The target was a probable chorismate pyruvate-lyase from Alcaligenaceae, and the binder was a 117-residue nanobody (VHH).

Target sequence: MTDTHLAQNSWRSEVEPSFSEVEKYWLTRPGALTSGLRQVGDFSIEVLNEYIAYVKEDEASELNLKLNDIVWVREIVMSINAQQAVYARSLTSLEASKTIWKGIRALNTRPLADILYNDPAISRSRFETTKLTPPLSLSQSLRHYLKLPQGEFLARRSTFFQNDMGLMVNEVFLPGFWQALAKHAKTQQINF

Starting nanobody: QLQLVESGGGLVQAGGSLRLSCTASGSTFLSGWFRQGPGKEREFVASIHGLVFETYYVDSVKGRFTISRDNAKNTLYLQMNSLKSEDTAVYYCAAKYTVGGKIRKHWGKGTRVTVSS

The two are predicted to dock like this:
């Protein structure tokens, strides 16, 4: 096996050692990402799209799906102080979207966390992380909606399970997130 | 509501070490230690900004005290080395956090540190 095969699926189960402490923290923080984003500033959600598609090759195995299986997809952008901060892509099988995960179809502008963290029957996989580059399907999906500078963006994903039906959540940290975080750190100093 | 639980205070000889801990029940973005010595006003000791991990210290403790946090345990630490009698104080954990778009502050109940000569 060569490095070329591994580069086509660059999702890693261990955080890269070269990531800063801040990067490692945000890529692996437990719980709802929205609770962290609300700490940084004024939080809002815009729904980009909701649709049915064939599952992508780099998404299928983590969902226990095959390449010709059909998924329901929800894509949003989360903003801090009206600046785009995190792009999220959530998906589950079409069957699960009508049954166990039907709440995803009714969220509108509410965060996905509203349906995930109140049910003890729901488990979560470990995070996988990556420096997101154009060959990954998530990079292609992201750039369909957002005009972003050239370069790599840090991303994480995990899958929630209930009754062996997975809901995958992908989150991409955009330049606006790091800018908002830096501004917050500058304005919130040691005075309690 | 956020809760802060301090531990690790006690009696120690001058030149010794102690490690204070403070466990938070939820997310915070700024946390730190203050202290109040006998007959003195409460003073800043050290802080860490938990979202970017920047640290600050009062000059009298630089090089002797180290603030850190364990993200997995939501716990703030203060490692105190080369303790002096003037470090005798009640040490308070404090935090800032955001709820409903508004910044709130919270203080722990304190843990006593006594440095004997």
């Amino acid at each position: 096996m060569t490095d070329t095969h591994l580069a086509q699926n660059s999702w890693r189960s261990e955080v890269e050692p070269s990531f800063s402490e801040v990067e490692k923290y945000w890529l692996t923080r437990p719980g709802a990402l929205t609770s962290g984003l609300r700490q940084v500033g004024d939080f809002s959600i815009e729904v980009l799209n909701e649709y049915i598609a064939y599952v992508k090759e780099d998404e299928a195995s983590e969902l226990n799906l095959k390449l010709n299986d059909i998924v329901w997809v929800r894509e949003i952008v989360m903003s801090i102080n009206a600046q785009q901060a995190v792009y999220a892509r959530s998906l589950t099988s079409l069957e699960a979207s009508k049954t166990i995960w039907k709440g995803i179809r009714a969220l509108n502008t509410r965060p996905l966390a509203d349906i995930l963290y109140n049910d003890p029957a729901i488990s979560r996989s470990r995070f996988e992380t990556t420096k997101l580059t154009p060959p990954l399907s998530l990079s292609q999906s992201l750039r369909h909606y957002l005009k972003l500078p050239q370069g790599e963006f840090l991303a994480r994903r995990s899958t929630f399970f209930q009754n062996d039906m997975g809901l995958m959540v992908n989150e991409v940290f955009l330049p606006g997130f790091w800018q908002a975080l830096a501004k917050h750190a500058k304005t919130q100093q040691i005075n309690f | 509501q956020l809760q802060l639980v301090e531990s690790g205070g006690g009696l120690v000889q001058a030149g010794g070490s102690l490690r204070l801990s403070c466990t938070a029940s939820g997310s915070t973005f700024l946390s730190g230690w203050f202290r109040q010595g006998p007959g003195k006003e409460r003073e800043f000791v050290a802080s860490i900004h938990g979202l970017v991990f920047e640290t600050y210290y009062v000059d009298s403790v630089k090089g002797r005290f180290t603030i850190s946090r364990d993200n997995a345990k939501n716990t703030l630490y203060l490692q105190m080395n080369s303790l002096k009698s003037e470090d005798t104080a009640v040490y308070y954990c404090a935090a800032k956090y955001t709820v409903g778009g508004k910044i709130r502050k919270h203080w722990g109940k304190g843990t006593r540190v006594t440095v004997s000569s």

The site on the target combined helical residues, including Tyr25, Trp26, Gln39 and His184, with nearby loops and the C-terminal tail, Gln188 to Phe192. Numbering runs sequentially along each chain, with no antibody scheme. All structures and effects on binding were computed, not measured. Each round changed the baseline, meaning the best design up to that point.

## Round 1: S31L

Ser31, by the nanobody's first binding loop (CDR1), only grazed target Phe192. Leucine there made a better predicted binder, which became the baseline. Leu31 hardly reached Phe192 either, but other binder residues shifted: Ser27 met target Gln39, Leu30 met target Gln189, and Ser47 moved from target Ile190 to Phe192. The benefit was probably indirect, with the larger, oily side chain settling its surroundings.

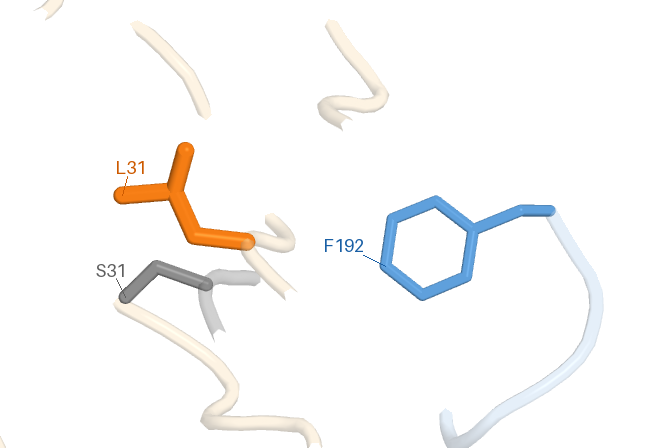
S31L beside target Phe192, with the old side chain in gray, the new one in orange and the target in blue. Each close-up shows one of several predicted models, with close polar atoms joined by dashes; the text goes by what most predictions agree on, which may be fewer bonds.

## Round 2: S47W

Binder Ser47, just ahead of CDR2, hydrogen-bonded to the backbone of target Gln189 and lay against Phe192. The tryptophan variant was a poorer predicted binder and was dropped. Trp47 contacted target Gln189 and Ile190, while binder Leu30 lost Phe192 and binder Tyr56 lost Gln189. The large ring may have crowded the tail out of position.

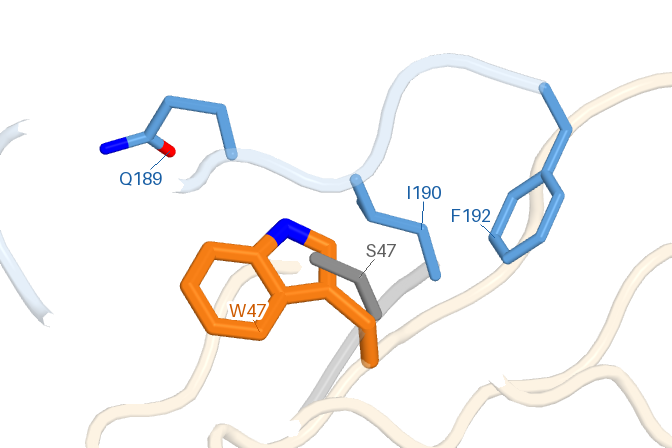
S47W with target Gln189, Ile190 and Phe192.

## Round 3: L30H and G50S

In the binder, Leu30 of CDR1 rested on target Gln189 and Phe192, and Gly50 of CDR2 scarcely reached target Tyr25. Predicted binding was about the same, so the baseline stayed. His30 kept leucine's partners and hydrogen-bonded to the backbones of target Gln188 and Gln189, perhaps offsetting a lost bond between binder Tyr56 and Gln189. Ser50 remained at the fringe of Tyr25.

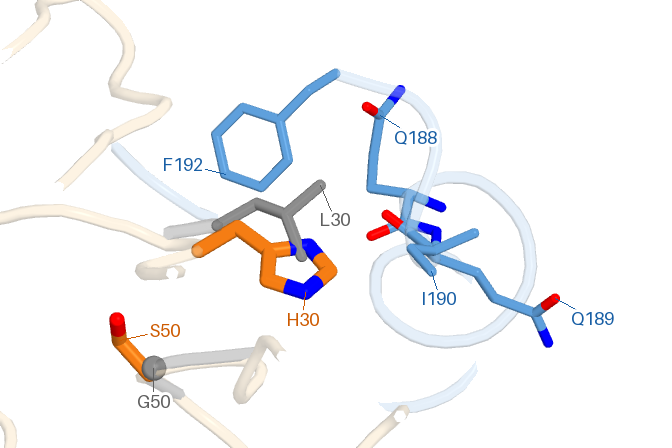
L30H and G50S, with target Gln188, Gln189, Ile190 and Phe192.

## Round 4: F29N

The ring of Phe29, in CDR1, lay against target His184 and Gln188, where the helix gives way to the tail. Asparagine produced a far poorer predicted binder and was rejected. The complex could not be modelled reliably, so its contacts were unknown. A small polar amide probably could not replace the broad aromatic surface.

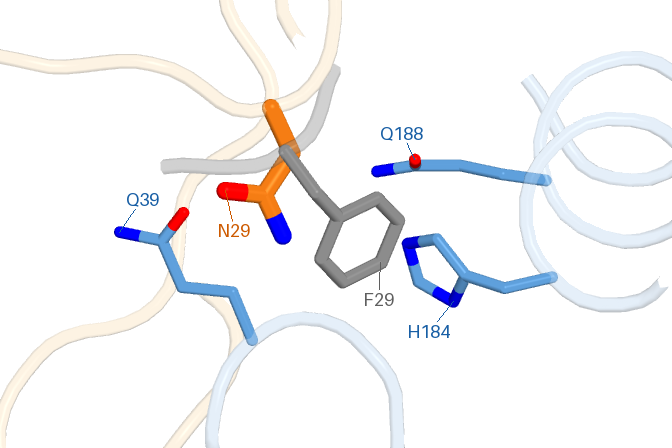
F29N with target Gln39, His184 and Gln188.

## Round 5: S47Y and H49L

Binder Ser47 touched target Gln189 and Phe192, while His49 in CDR2 hydrogen-bonded to target His184 and contacted Ala185 and Gln188. With both replaced, the nanobody was a much poorer predicted binder, and the baseline held. No trustworthy binding arrangement emerged. Crowding at position 47, loss of histidine's hydrogen bond, or both could have been responsible.

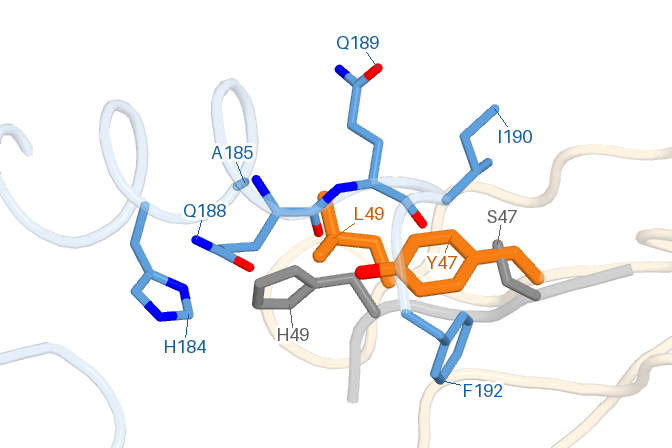
S47Y and H49L laid onto the earlier design's pose, near target His184, Ala185, Gln189 and Phe192.

## Round 6: G50I and F53V

Within CDR2, Gly50 offered target Tyr25 almost nothing, whereas Phe53 touched target Glu21, Val22 and Tyr25. The pair gave a better predicted binder and was carried forward. Ile50 now leaned on Tyr25, and Val53 retained Glu21 and Tyr25. Binder Leu51 also gained target Val40, and binder Thr98 bonded to the backbone of target Gln39, though some contacts elsewhere lapsed. Branched aliphatic side chains may suit the tyrosine ring, but neither change could be credited alone.

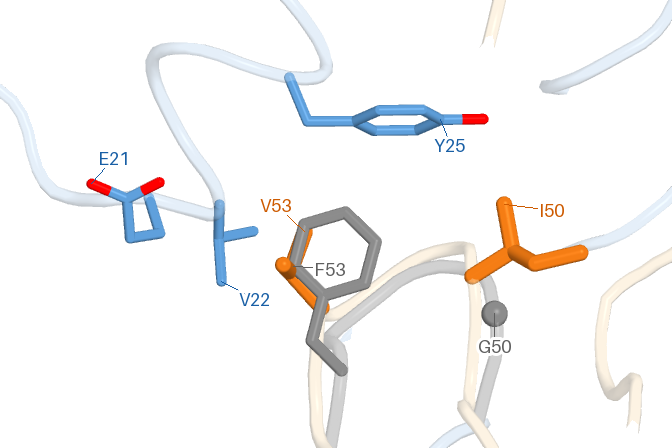
G50I and F53V with target Glu21, Val22 and Tyr25.

## Round 7: L51H and V53I

Leu51 in CDR2 nestled among target Trp26, Gln39 and Val40, its backbone hydrogen-bonded to Trp26. Binder Val53 touched target Glu21 and Tyr25. The result was a poorer predicted binder, which was set aside. His51 kept the backbone bond, reached Tyr25 and bonded to Gln39, but lost Val40; Ile53 kept valine's partners. A polar ring may fit this largely oily spot badly, although the extra bulk at 53 could also have mattered.

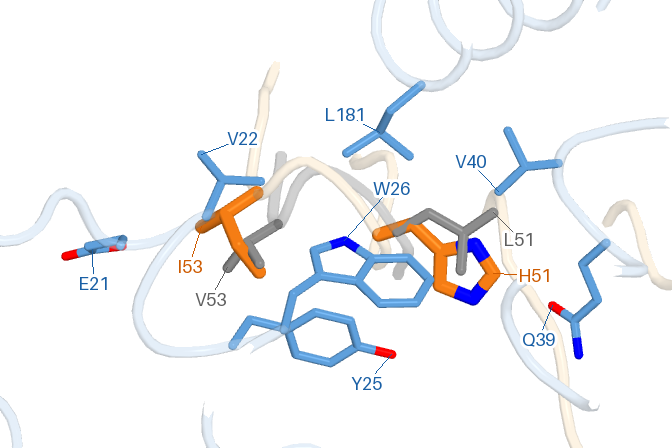
L51H and V53I with target Glu21, Tyr25, Trp26, Gln39 and Val40.

## Round 8: L51V and V52A

Binder Leu51 contacted target Trp26, Gln39 and Val40, and its neighbor Val52 covered target Leu181 and Ala185. Shortening both left a far poorer predicted binder, so neither change was kept. Val51 traded Gln39 for Leu181, Ala52 only brushed the target, and binder Thr98 lost its bond to the Gln39 backbone. Together, the smaller side chains probably left this hydrophobic patch underfilled.

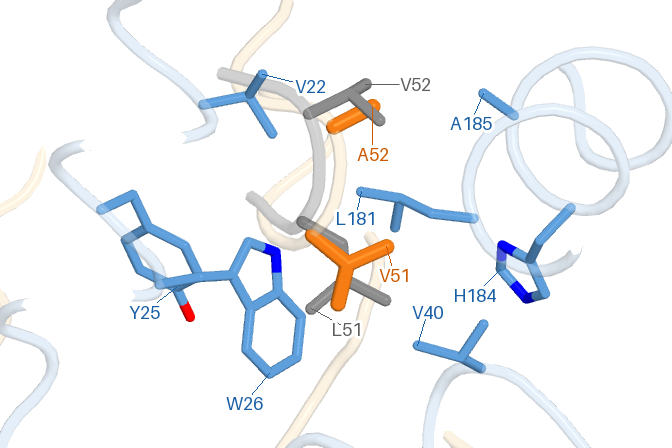
L51V and V52A with target Trp26, Val40, Leu181 and Ala185.

## Round 9: I103T

Ile103, in the binder's CDR3, leaned on target Gln188. The threonine variant was neither a better nor a poorer predicted binder, and isoleucine stayed. Thr103 made only glancing contact with Gln188, suggesting that this bit of packing contributed little.

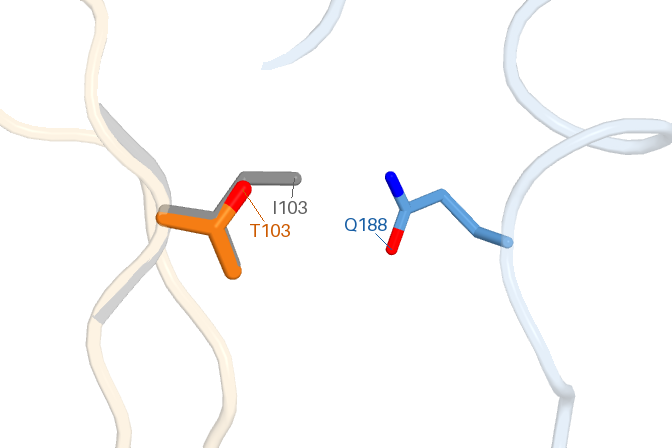
I103T beside target Gln188.

## Round 10: V53W

Binder Val53 sat against target Glu21 and Tyr25. Tryptophan turned the design into a far poorer predicted binder and was discarded. Trp53 touched Tyr25 but not Glu21, and binder Ile50 lost its hold on Tyr25. The bulky ring seemingly disrupted the fit of CDR2, and added contacts with the target's tail did not compensate.

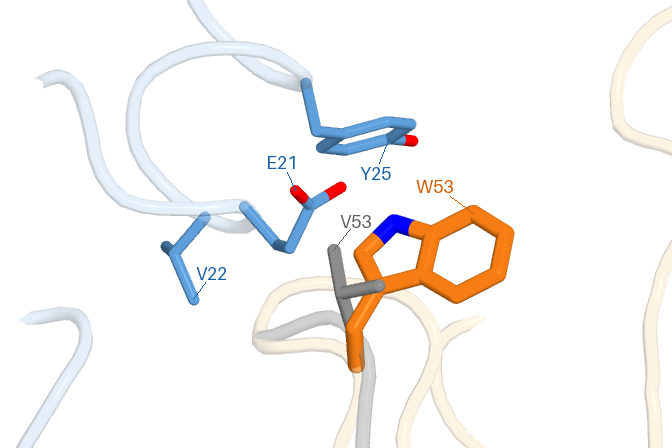
V53W with target Glu21, Val22 and Tyr25.

## Round 11: I50V and T98R

Binder Ile50 rested on target Tyr25, while Thr98 in CDR3 lay against target Gln39 and hydrogen-bonded with it. A better predicted binder resulted and took over as the baseline. Val50 still reached Tyr25. Arg98 lost threonine's bond to the Gln39 backbone, but kept the bond from its own backbone and extended to target Gly41. Binder Leu51 also gained target His184. Longer reach at 98 may have helped, as may a trimmer fit at 50.

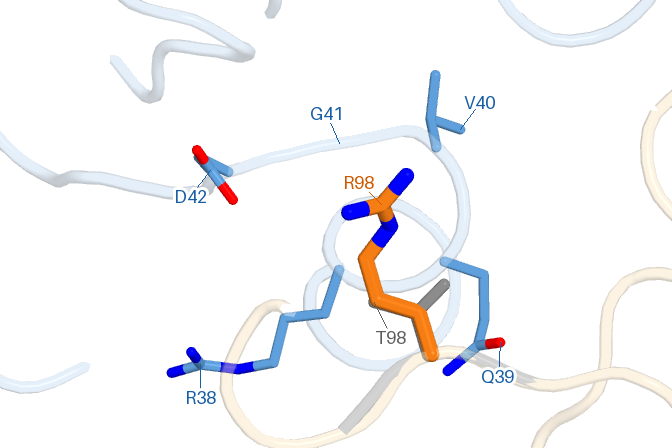
T98R with the target stretch from Arg38 to Asp42.

## Round 12: S27D and R98L

Ser27 in CDR1 hydrogen-bonded to target Ser35 and touched Gln39, and binder Arg98 spanned target Gln39 and Gly41. This variant was a comparable predicted binder, leaving the baseline in place. Asp27 kept serine's contacts and added a salt bridge to target Arg29, while Leu98 held Gln39 but not Gly41. The effects may have cancelled, or both may have been small, as is common for charged groups near water.

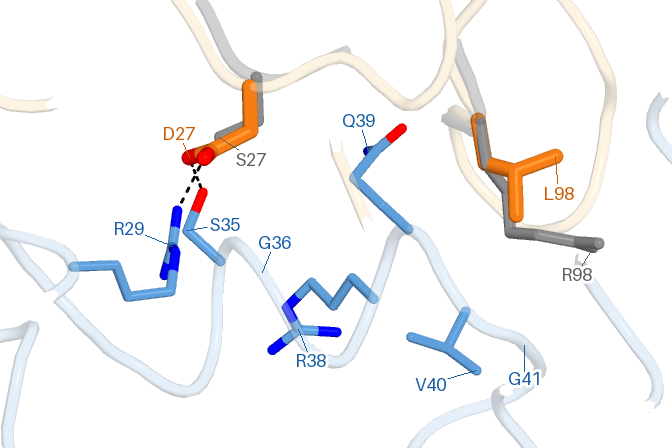
S27D and R98L with target Arg29, Ser35, Gln39 and Gly41.

## Round 13: K96W

At the base of CDR3, Lys96 hydrogen-bonded to the backbone of target Asn191 and lay along Phe192. With tryptophan the nanobody was a poorer predicted binder, so lysine remained. Trp96 touched target Ile190 instead, and binder Ala94 and Lys105 lost Phe192, while binder Phe44 switched from Ile190 to Phe192. Lysine's slim chain and charged tip probably seated the tail in a way the rigid ring could not.

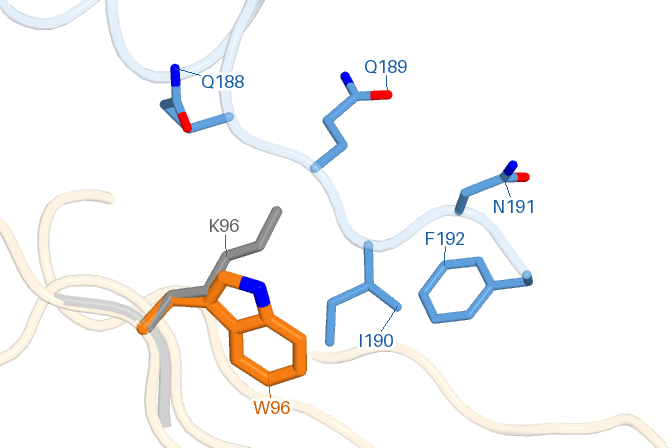
K96W with the target tail from Gln188 to Phe192.

## Round 14: L51I and A95W

Binder Leu51 touched target Trp26, Gln39, Val40 and His184, while Ala95, at the start of CDR3, hardly met target Phe192. These changes yielded a much poorer predicted binder and were not retained. Ile51 exchanged Gln39 for target Leu181, as valine had, and binder Val52 and Asn71 lost target Ala185 and Tyr25, respectively. Trp95 stayed marginal to Phe192. Branching close to the backbone may not suit position 51, but tryptophan could also have strained the nanobody itself.

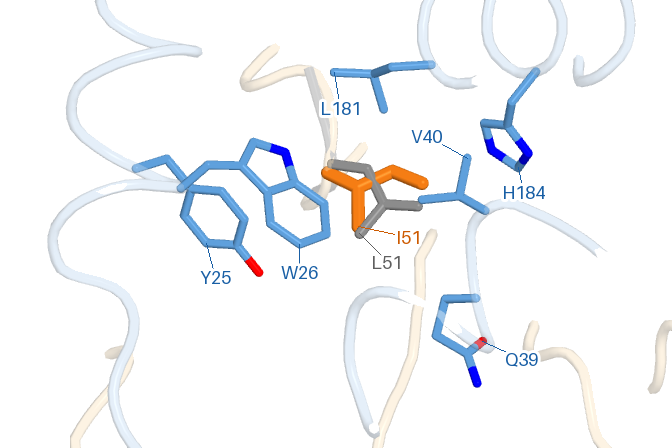
L51I with target Trp26, Gln39, Val40, Leu181 and His184.

## Round 15: L30F

Binder Leu30 now lay against target Ile190 and Phe192. Predicted binding was essentially unchanged with phenylalanine, and leucine was kept. Phe30 touched the same residues. Taken with the earlier histidine variant, this suggested a position tolerant of different sizeable side chains.

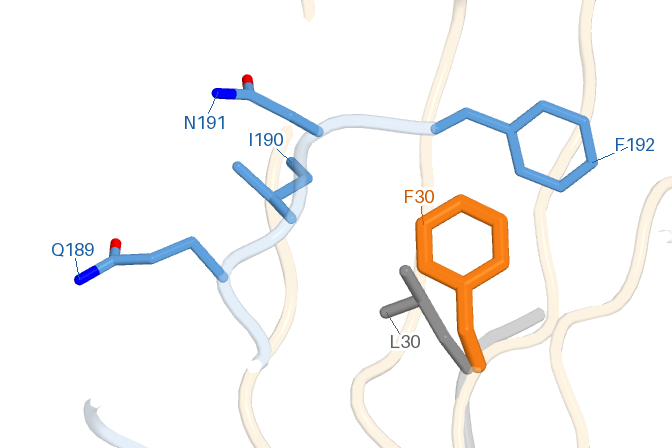
L30F with target Gln189, Ile190, Asn191 and Phe192.

## Round 16: T28Y and H49G

Thr28 in CDR1 skimmed target Gln39, and binder His49 hydrogen-bonded to target His184. The variant came out a far poorer predicted binder and went no further. Tyr28 remained peripheral, Gly49 had no consistent target contact, and binder Ser27 lost target Ser35. Removing histidine was a plausible cause, in line with round 5, although neither round changed it alone and tyrosine may have disturbed CDR1.

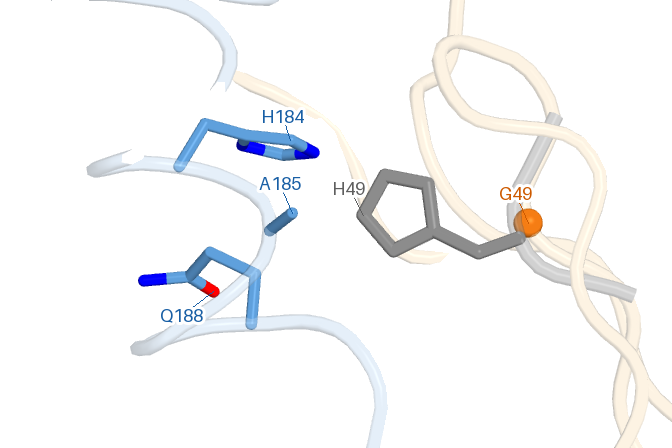
H49G with target His184, Ala185 and Gln188.

## Round 17: V53A and R98T

Binder Val53 contacted target Glu21 and Tyr25, and binder Arg98 contacted target Gln39 and Gly41. Replacing both made a far poorer predicted binder, and the baseline stood. Ala53 no longer reached Tyr25, Thr98 fell short of Gly41, and binder Leu51 lost target His184. Thinner packing in both loops probably contributed, in unknown shares.

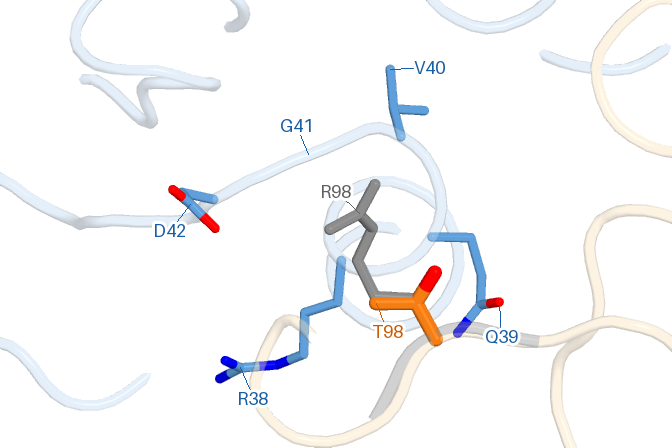
R98T with the target stretch from Arg38 to Asp42.

## What the predictions favor

The best design of the series came from round 11. It carried S31L, G50V, F53V and T98R and was a far better predicted binder than the start, with a confidently modelled interface.

Final nanobody: QLQLVESGGGLVQAGGSLRLSCTASGSTFLLGWFRQGPGKEREFVASIHVLVVETYYVDSVKGRFTISRDNAKNTLYLQMNSLKSEDTAVYYCAAKYRVGGKIRKHWGKGTRVTVSS

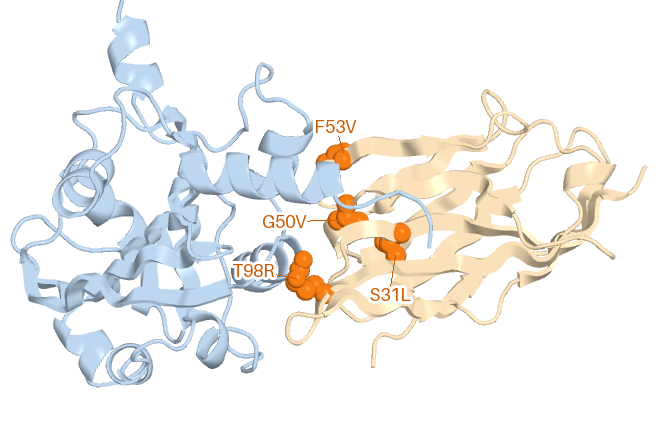
The final complex, with the target in pale blue, the binder in pale orange and side chains that differ from the start as orange spheres.

Against the target's helices, the predictions favor a compact hydrophobic CDR2. That means modest branched side chains at binder positions 50 and 53 for target Tyr25, leucine at 51 for target Trp26, Gln39 and Val40, and valine at 52 for target Leu181 and Ala185. Target His184 appears to want an aromatic ring at binder position 29 and a hydrogen-bonding histidine at 49. A long side chain at binder position 98 seems to suit target Gln39. Much of this evidence came from paired changes.

For the target's tail, the predictions favor a small residue at binder position 47, lysine at 96 and a supporting leucine at 31. In the final model, binder Leu30, Phe34 and Trp107 helped cradle target Phe192, while binder Phe44 and Tyr56 met target Ile190. Binder positions 30 and 103 allow some variety. The changes to avoid are tryptophan at 47, 53 or 96, removal of Phe29 or His49, and shrinking or reshaping the Leu51 and Val52 pair, even with chemically similar residues.